A leucine on one strand of this Chlamydiia thioesterase is the hub of the binding site: all three CDR loops of our starting nanobody lean on it. What follows are computed structures and predicted changes in binding, with nothing measured at the bench.

The target: MIWKSKIDLEELNRSYKNTMVGHLSILLTEVGDDFLRGTMPVVDFTKQPYGIMHGGASASLAESVGSIAANYTVDREKKFAVGLDLNTSHLKMARDGLVTATAKPLHLGGTVQVWQIQIHNEQDELVSFSRLTMAVLDRR

The starting nanobody: EVQLQASGGGLVQAGGSLRLSCAASRSIANSPRLGWYRQAPGKQRELVASIYPNDYPDYPDSVKGRFAISRDNAENTVYLQMNSLKPEDTAVYYCNTYTASGRNFWGQGTQVTVSS

Predicted structure:
């Protein structure tokens, strides 16, 4: 189990309602021992003009779930994690339904973390793969 | 486990209106998607309305402008307001919720019949 703080999904989802996460209808849906999961709909406000999911919306889902997860793996009274780099490969178009992001750690270092985020459609097909690098910084 | 109870169907003349209700046994506030589907005899079940966490509704062209989905989280209820009904809208209507755990739950259907 990688978490250093308890994750309250209802409280987190409520706290993000009036942010970009909420406006994209991203919801955190599941906490496992070594993963965090969230969903986003493929609808008008997450699509590009040709009617497929916007690559930036997909990347936003990946970064949001990964960044939130990273901040629960550190001692939040003393440290926080910020994104350094996101690399996303878009592997399959999505035109409707929900997509689900699963963030898992590849490396949980004291100053650098690396996360993978896979996004799947409702048919469990891989839509995108992301690598997120996080810097772990002191609060003071 | 979510139990869904759909109601409000009936017989109505073309051009009329009906309001369907779907009461949920548990909170719907954190459902990634709530929806209404319909199935006419001999046809596949089709989506007629969805609503997302930011209250954005989505409709297929066949009902856009005539149907309105809404929800009341305090009452754990999803609504479908159907206006300007046509004989082609005759079907059994089903409500659906996709939970945070990734499971789909379906209500019992309610018959809507549009005459003339």
């Amino acid at each position: 189990m990688i978490w250093k703080s308890k994750i309250d999904l209802e409280e987190l989802n409520r706290s993000y309602k009036n942010t970009m996460v909420g406006h994209l209808s991203i919801l955190l849906t599941e906490v496992g021992d070594d993963f965090l999961r969230g969903t986003m709909p493929v609808v008008d406000f997450t699509k590009q003009p040709y009617g497929i999911m916007h690559g930036g919306a997909s990347a936003s889902l990946a970064e949001s779930v990964g960044s939130i997860a990273a901040n629960y793996t550190v001692d939040r009274e003393k440290k926080f994690a910020v994104g350094l780099d996101l690399n996303t490969s878009h592997l399959k178009m999505a035109r409707d339904g929900l997509v689900t992001a699963t963030a898992k750690p590849l490396h949980l270092g004291g100053t650098v973390q690396v996360w993978q985020i896979q996004i799947h459609n409702e048919q469990d097909e891989l839509v995108s793969f992301s690598r997120l690098t996080m810097a772990v910084l002191d609060r003071r | 486990e979510v139990q869904l109870q759909a109601s409000g169907g009936g017989l109505v003349q073309a051009g009329g209106s009906l309001r369907l209700s779907c009461a949920a046994s548990r909170s719907i506030a954190n459902s990634p998607r709530l929806g209404w589907y319909r199935q006419a005899p001999g046809k596949q079940r089709e989506l007629v309305a969805s609503i997302y966490p930011n209250d954005y509704p989505d409709y297929p062209d066949s009902v856009k402008g005539r149907f309105a989905i809404s929800r009341d989280n305090a009452e754990n209820t999803v609504y479908l307001q159907m206006n300007s009904l046509k004989p082609e809208d005759t079907a059994v209507y089903y409500c659906n919720t996709y939970t945070a755990s990734g499971r789909n739950f379906w209500g019992q259907g309610t018959q809507v019949t549009v005459s003339s």

Numbering runs sequentially along each chain, with no antibody scheme. The hub is the target's Leu98, not to be confused with the binder's Tyr98. Mutations are always in the binder, and each variant is built on and compared with the incumbent, the best design so far.

## P53I + Y98R

Pro53 in CDR2 rests on the target's Ser25 and Leu27, and Tyr98 in CDR3 on its Leu98. The predicted outcome is a large loss of affinity. No reliable pose emerges. A charged arginine may be a poor neighbor for leucine, and isoleucine may reshape CDR2, but the effects cannot be separated.

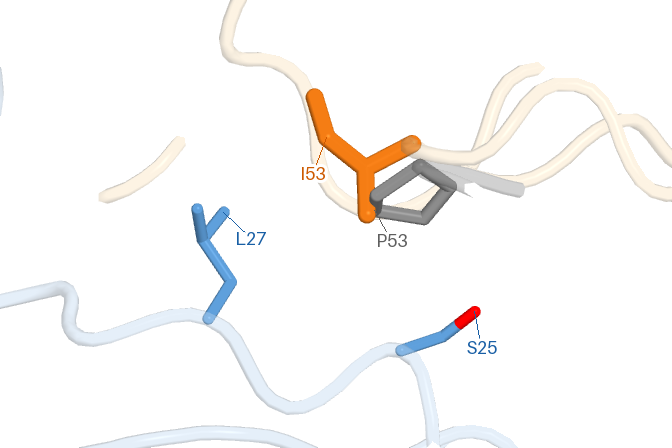
P53I beside Ser25 and Leu27, with the old side chain gray, the new one orange and target residues blue. Here and below, any dashes link polar atoms that lie close in one sampled model; the text counts only contacts that most of the models share.

## Y52L + Y98F

Tyr52 in CDR2 spans the target's Pro41, Val43 and Leu98, sharing that leucine with Tyr98. This variant's predicted affinity falls sharply, and it cannot be placed with confidence. Both replacements are hydrophobic, so greasiness alone seems insufficient. The broad ring at 52 or the hydroxyl at 98 could matter.

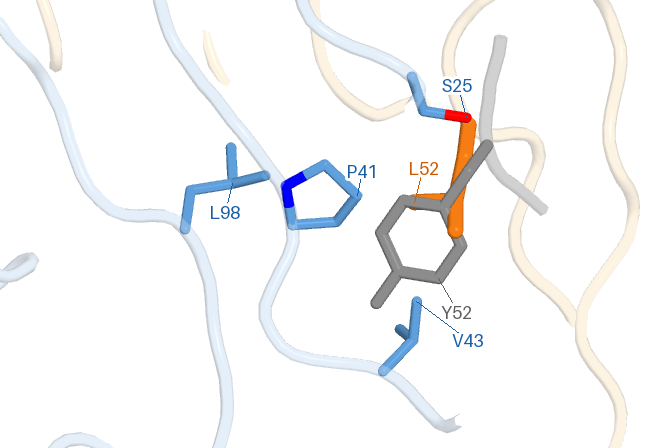
Y52L with the target's Ser25, Pro41, Val43 and Leu98.

## S31E + D58N

Ser31 in CDR1 only grazes the target's Leu27, and Asp58 in CDR2 its Val43. Here the binder ends up binding better in the model, and becomes the incumbent.

Both new side chains remain peripheral. The binder's Asn54, however, gains a hydrogen bond to the backbone of target Gly22, while giving up its own backbone bond to Ser25 and its packing on Phe45. Removing a negative charge near the target's Asp44 might help, but the contacts offer no clear explanation.

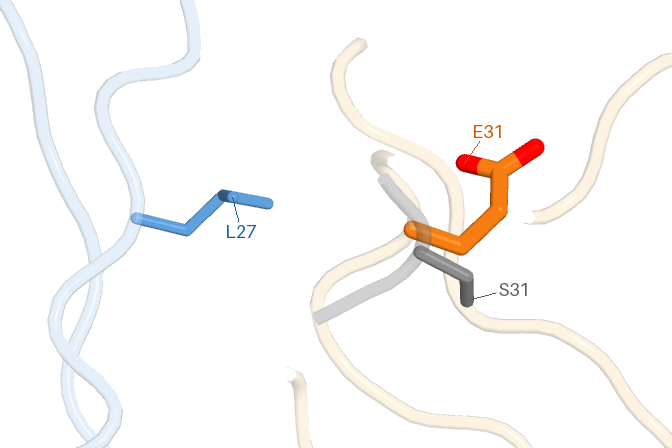
S31E next to the target's Leu27.

## Y56H + Y98V

Tyr56 in CDR2 lies against the target's Phe45, while Tyr98 now touches both Leu98 and Glu122. Predicted binding is weaker than the incumbent's.

His56 keeps Phe45 and hydrogen-bonds to Asp44, and the binder's Asn54 recovers its lost contacts. But Val98 reaches only the leucine, the binder's Arg33 and Tyr52 both come off that leucine, and its Pro32 leaves target Thr39. Looser packing around the hub plausibly outweighs the gains.

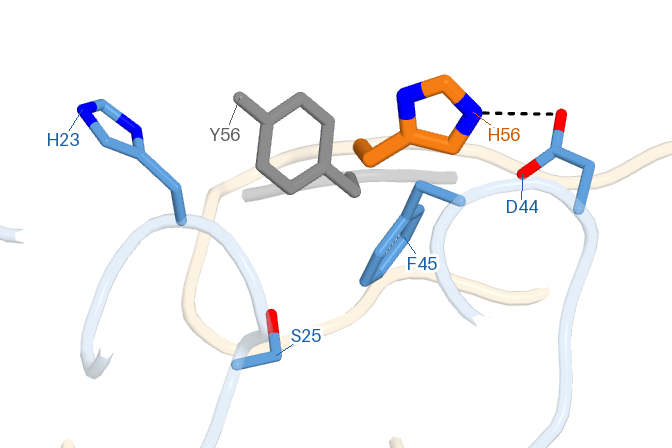
Y56H among the target's His23, Ser25, Asp44 and Phe45.

## N30S + N54S

Asn30 in CDR1 brushes the target's Glu10, Asn13 and Leu27, and Asn54 bonds to the backbone of Gly22. The prediction is a large drop in affinity.

Ser30 no longer reaches Asn13, and Ser54 bonds to Ser25 instead of Gly22. Since position 30 contributed little contact, the likelier cause is that serine is too short to replace the amide at 54.

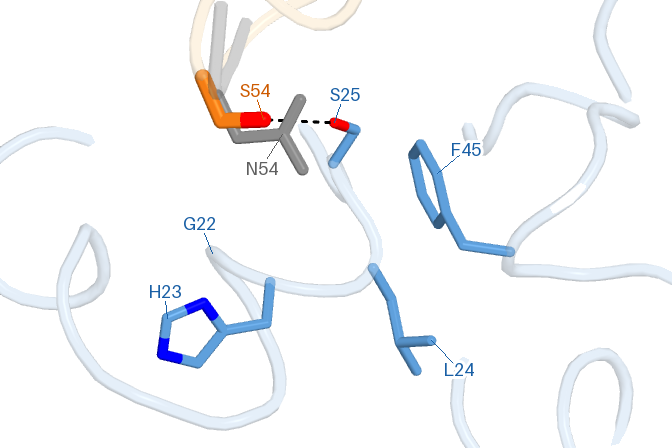
N54S near the target's Gly22, His23, Ser25 and Phe45.

## R33M + N54L

Arg33 in CDR1 packs against the target's Leu98 and forms a salt bridge with Glu122, while Asn54 holds the Gly22 backbone. Computed affinity decreases steeply, leaving no trustworthy pose. Methionine cannot make a salt bridge and leucine's side chain cannot hydrogen-bond, so polar anchors are probably lost on both sides of the site.

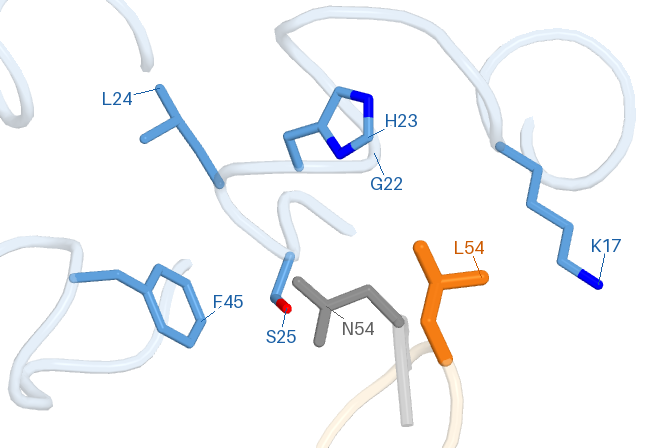
N54L with the target's Lys17, Gly22, His23 and Ser25.

## Y56N + A100R

Tyr56 sits on the target's Phe45, and Ala100 in CDR3 on its Thr29. With this pair, the nanobody is expected to bind better, and the variant takes over as incumbent, keeping S31E + D58N.

Asn56 retains Phe45 and adds a hydrogen bond to Ser25, and Arg100 still packs on Thr29. The binder's Asn54 now also bonds to the backbone of target Lys17 and nestles against Gly22. A smaller residue at 56 may let CDR2 settle into this polar patch, though arginine could share the credit.

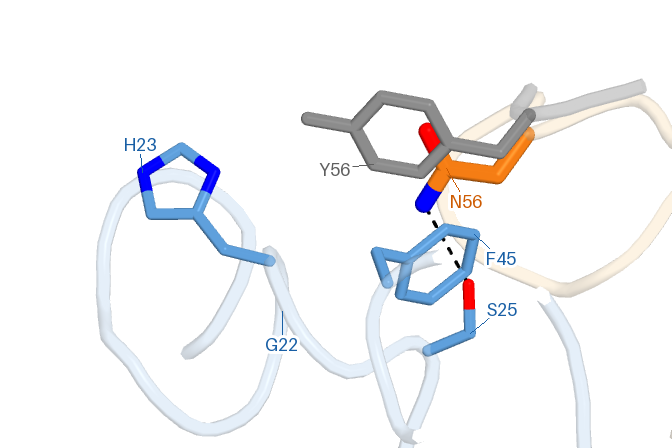
Y56N beside the target's Gly22, His23, Ser25 and Phe45.

## N30R + R33F

Asn30 skims the target's Glu10, Asn13 and Leu27, and Arg33 joins Leu98 to Glu122. Modelled binding is far weaker than the incumbent's, with no convincing placement. Phenylalanine cannot pair with glutamate, and an arginine added at 30 apparently does not compensate.

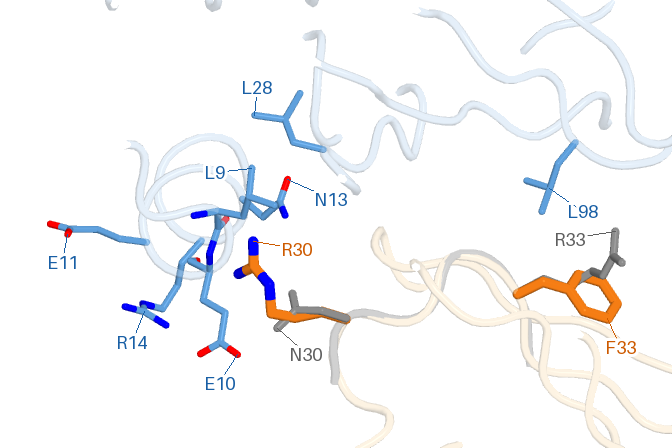
N30R + R33F laid onto the earlier design's pose, with target Glu10, Asn13, Arg14 and Leu98.

## P53I + Y98W

Pro53 packs on the target's Ser25 and Leu27 and now bonds to Ser25 through its backbone. Tyr98 contacts Leu98 and Glu122. A large loss of affinity is predicted, and the pose is unresolved. Tryptophan may crowd the hub, but isoleucine at 53 has now appeared in two such losses, making it a suspect too.

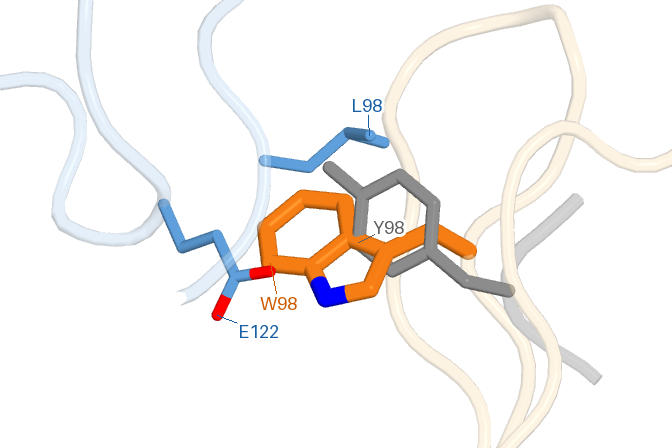
Y98W against the target's Leu98 and Glu122.

## R33L + R100Y

Arg33 supplies the salt bridge to target Glu122 and touches Leu98, while Arg100 rests on Thr29. The variant's predicted affinity drops a long way.

The binder shifts. Leu33 keeps the hub contact without the salt bridge, and Tyr100 moves to the target's Asn13 and Arg14, bonding to the former's backbone. The binder's Tyr98 picks up Leu27 and Thr29, but its Pro32 and Tyr52 leave the hub. This suggests that the salt bridge helps hold the binder in register, though the new tyrosine may also pull it away.

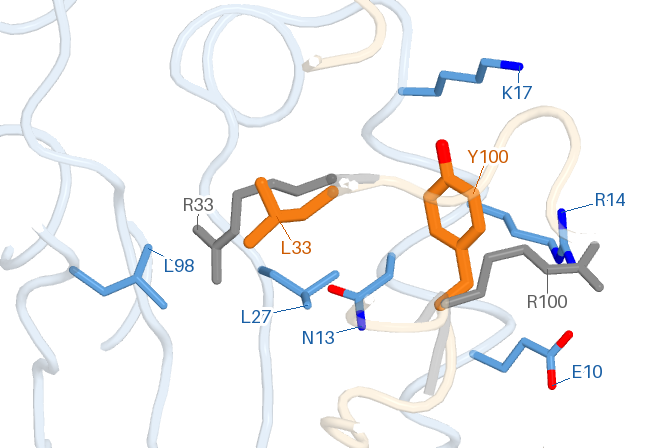
R33L + R100Y with the old binder laid onto the new pose, showing target Asn13, Arg14, Leu27 and Leu98.

## Y52S + N54I

Tyr52 covers the target's Pro41, Val43 and Leu98, and Asn54 bonds to the backbones of Lys17 and Gly22. This binder comes out binding much worse in the model, with no dependable pose. The swaps seem to invert what the surface offers, putting a small polar group on a hydrophobic patch and a hydrocarbon against polar backbone.

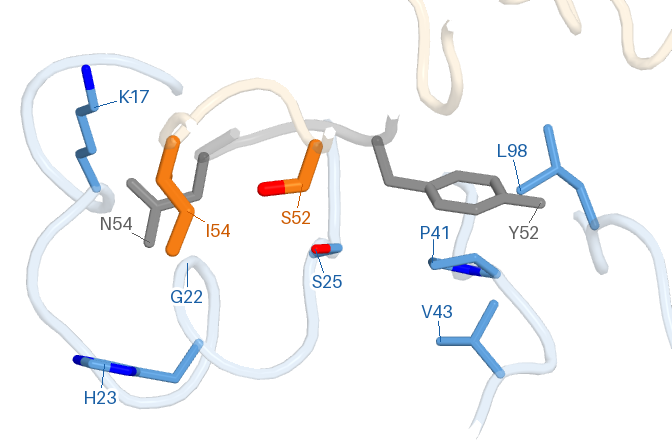
Y52S + N54I with the target's Lys17, Gly22, Pro41, Val43 and Leu98.

## R33K + P53V

Arg33 engages the target's Leu98 and Glu122, and Pro53 its Ser25 and Leu27. Binding is computed to fall well short of the incumbent's, and no pose is credible. Lysine keeps the charge but lacks arginine's reach and flat, multi-donor tip. Valine, like isoleucine, branches close to the backbone. Either could be responsible.

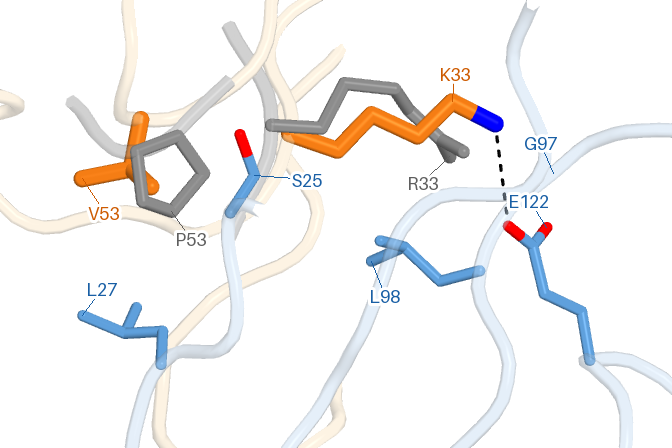
R33K + P53V with the target's Ser25, Leu27, Leu98 and Glu122.

## P53Y + N58L

Pro53 lies over the target's Ser25 and Leu27, and Asn58 now packs on Val43. The predicted result is a large loss of affinity.

Tyr53 keeps the backbone bond to Ser25, packs on Ile26 and Leu27, and reaches the backbone of Asn13. Meanwhile Leu58 hardly meets Val43, and the binder's Asn54 stops packing on Gly22. The bulky ring may prop CDR2 away from the surface, despite its new contacts.

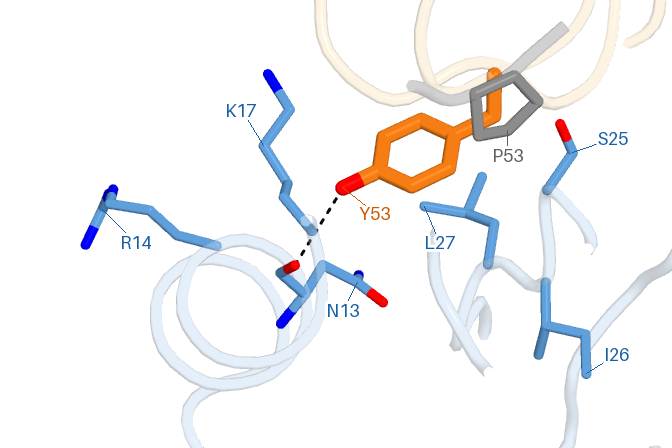
P53Y among the target's Asn13, Ser25, Ile26 and Leu27.

## N30Q + P53N

Asn30 sits at the fringe of the target's Glu10, Asn13 and Leu27, while Pro53 is seated on Ser25 and Leu27. Predicted affinity is roughly maintained, and the incumbent stays.

The longer Gln30 packs on Glu10 and Asn13, bonding to the glutamate's backbone and to the asparagine. Asn53 preserves proline's contacts and adds a bond to the Ile26 backbone. Proline is thus replaceable, at least in this pairing. The extra bonds may merely repay the cost of displacing water and losing proline's rigidity.

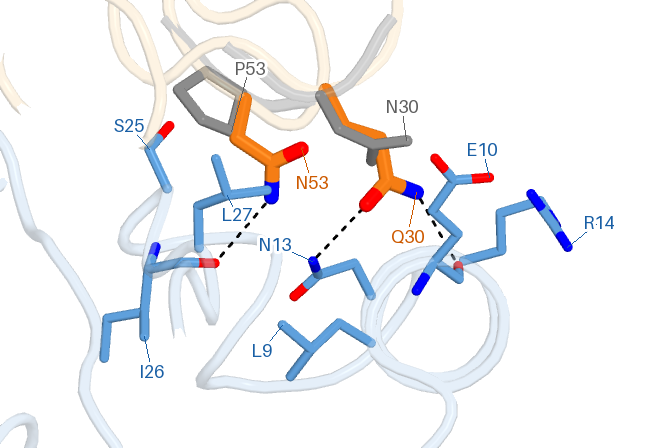
N30Q + P53N with the target's Glu10, Asn13, Ser25, Ile26 and Leu27.

## E31F + P53T

Glu31 makes only glancing contact with target Leu27, whereas Pro53 packs on both Leu27 and Ser25. The nanobody ends up much worse in predicted binding, without a settled pose. Threonine is polar like asparagine but beta-branched like valine and isoleucine, hinting that shape is the problem at 53. Phenylalanine at 31 may also contribute.

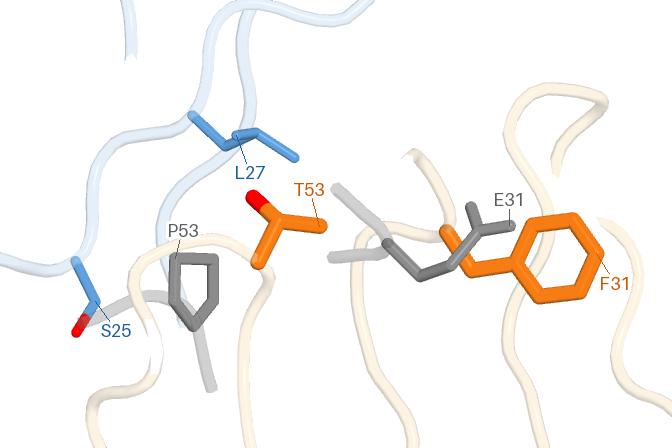
E31F + P53T beside the target's Ser25 and Leu27.

## N54D + N56T

Asn54 bonds to the target's backbone at Lys17 and Gly22, and Asn56 bonds to Ser25 while touching Phe45. Modelled binding is far below the incumbent's, and the placement is uncertain. Aspartate matches asparagine's size but cannot donate a side-chain hydrogen bond, which backbone carbonyls would need. Threonine may also be too short for the job at 56.

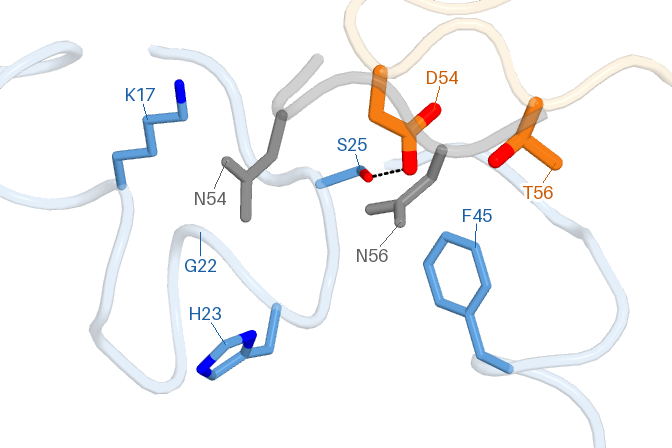
N54D + N56T with the target's Lys17, Gly22, Ser25 and Phe45.

## What the target wants

The best design carries S31E + Y56N + D58N + A100R. It is predicted to bind far better than the starting nanobody, with moderate confidence in the modelled interface.

Its sequence: EVQLQASGGGLVQAGGSLRLSCAASRSIANEPRLGWYRQAPGKQRELVASIYPNDNPNYPDSVKGRFAISRDNAENTVYLQMNSLKPEDTAVYYCNTYTRSGRNFWGQGTQVTVSS

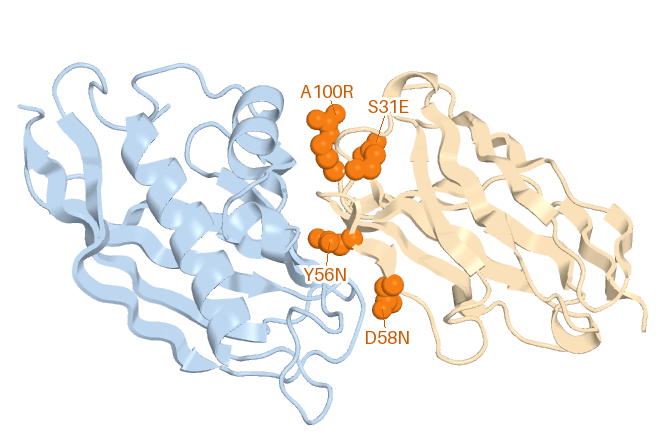
The whole final complex, with the target pale blue, the binder pale orange and side chains that differ from the start as orange spheres.

Every mutation came with a partner, so individual roles remain inferences. The predictions favor keeping the binder's Pro32, Arg33, Tyr52 and Tyr98 gathered around the target's Leu98, with Arg33 also pairing with Glu122. Every variant that replaced that arginine or either tyrosine lost predicted affinity, even with lysine at 33 or phenylalanine at 98.

In CDR2, they favor compact side chains: proline or possibly asparagine at 53 over the target's Ser25 and Leu27, Asn54 for the Lys17 and Gly22 backbone, and Asn56 between Ser25 and Phe45. The rim appears more accommodating, accepting Glu31, Asn58 against target Val43, and Arg100 against target Thr29.

They argue against beta-branched or bulky residues at 53, losing the amide at 54, and trading polar anchors for hydrophobic ones. Extra hydrogen bonds seem to be worth little if the packing around the target's Leu98 loosens.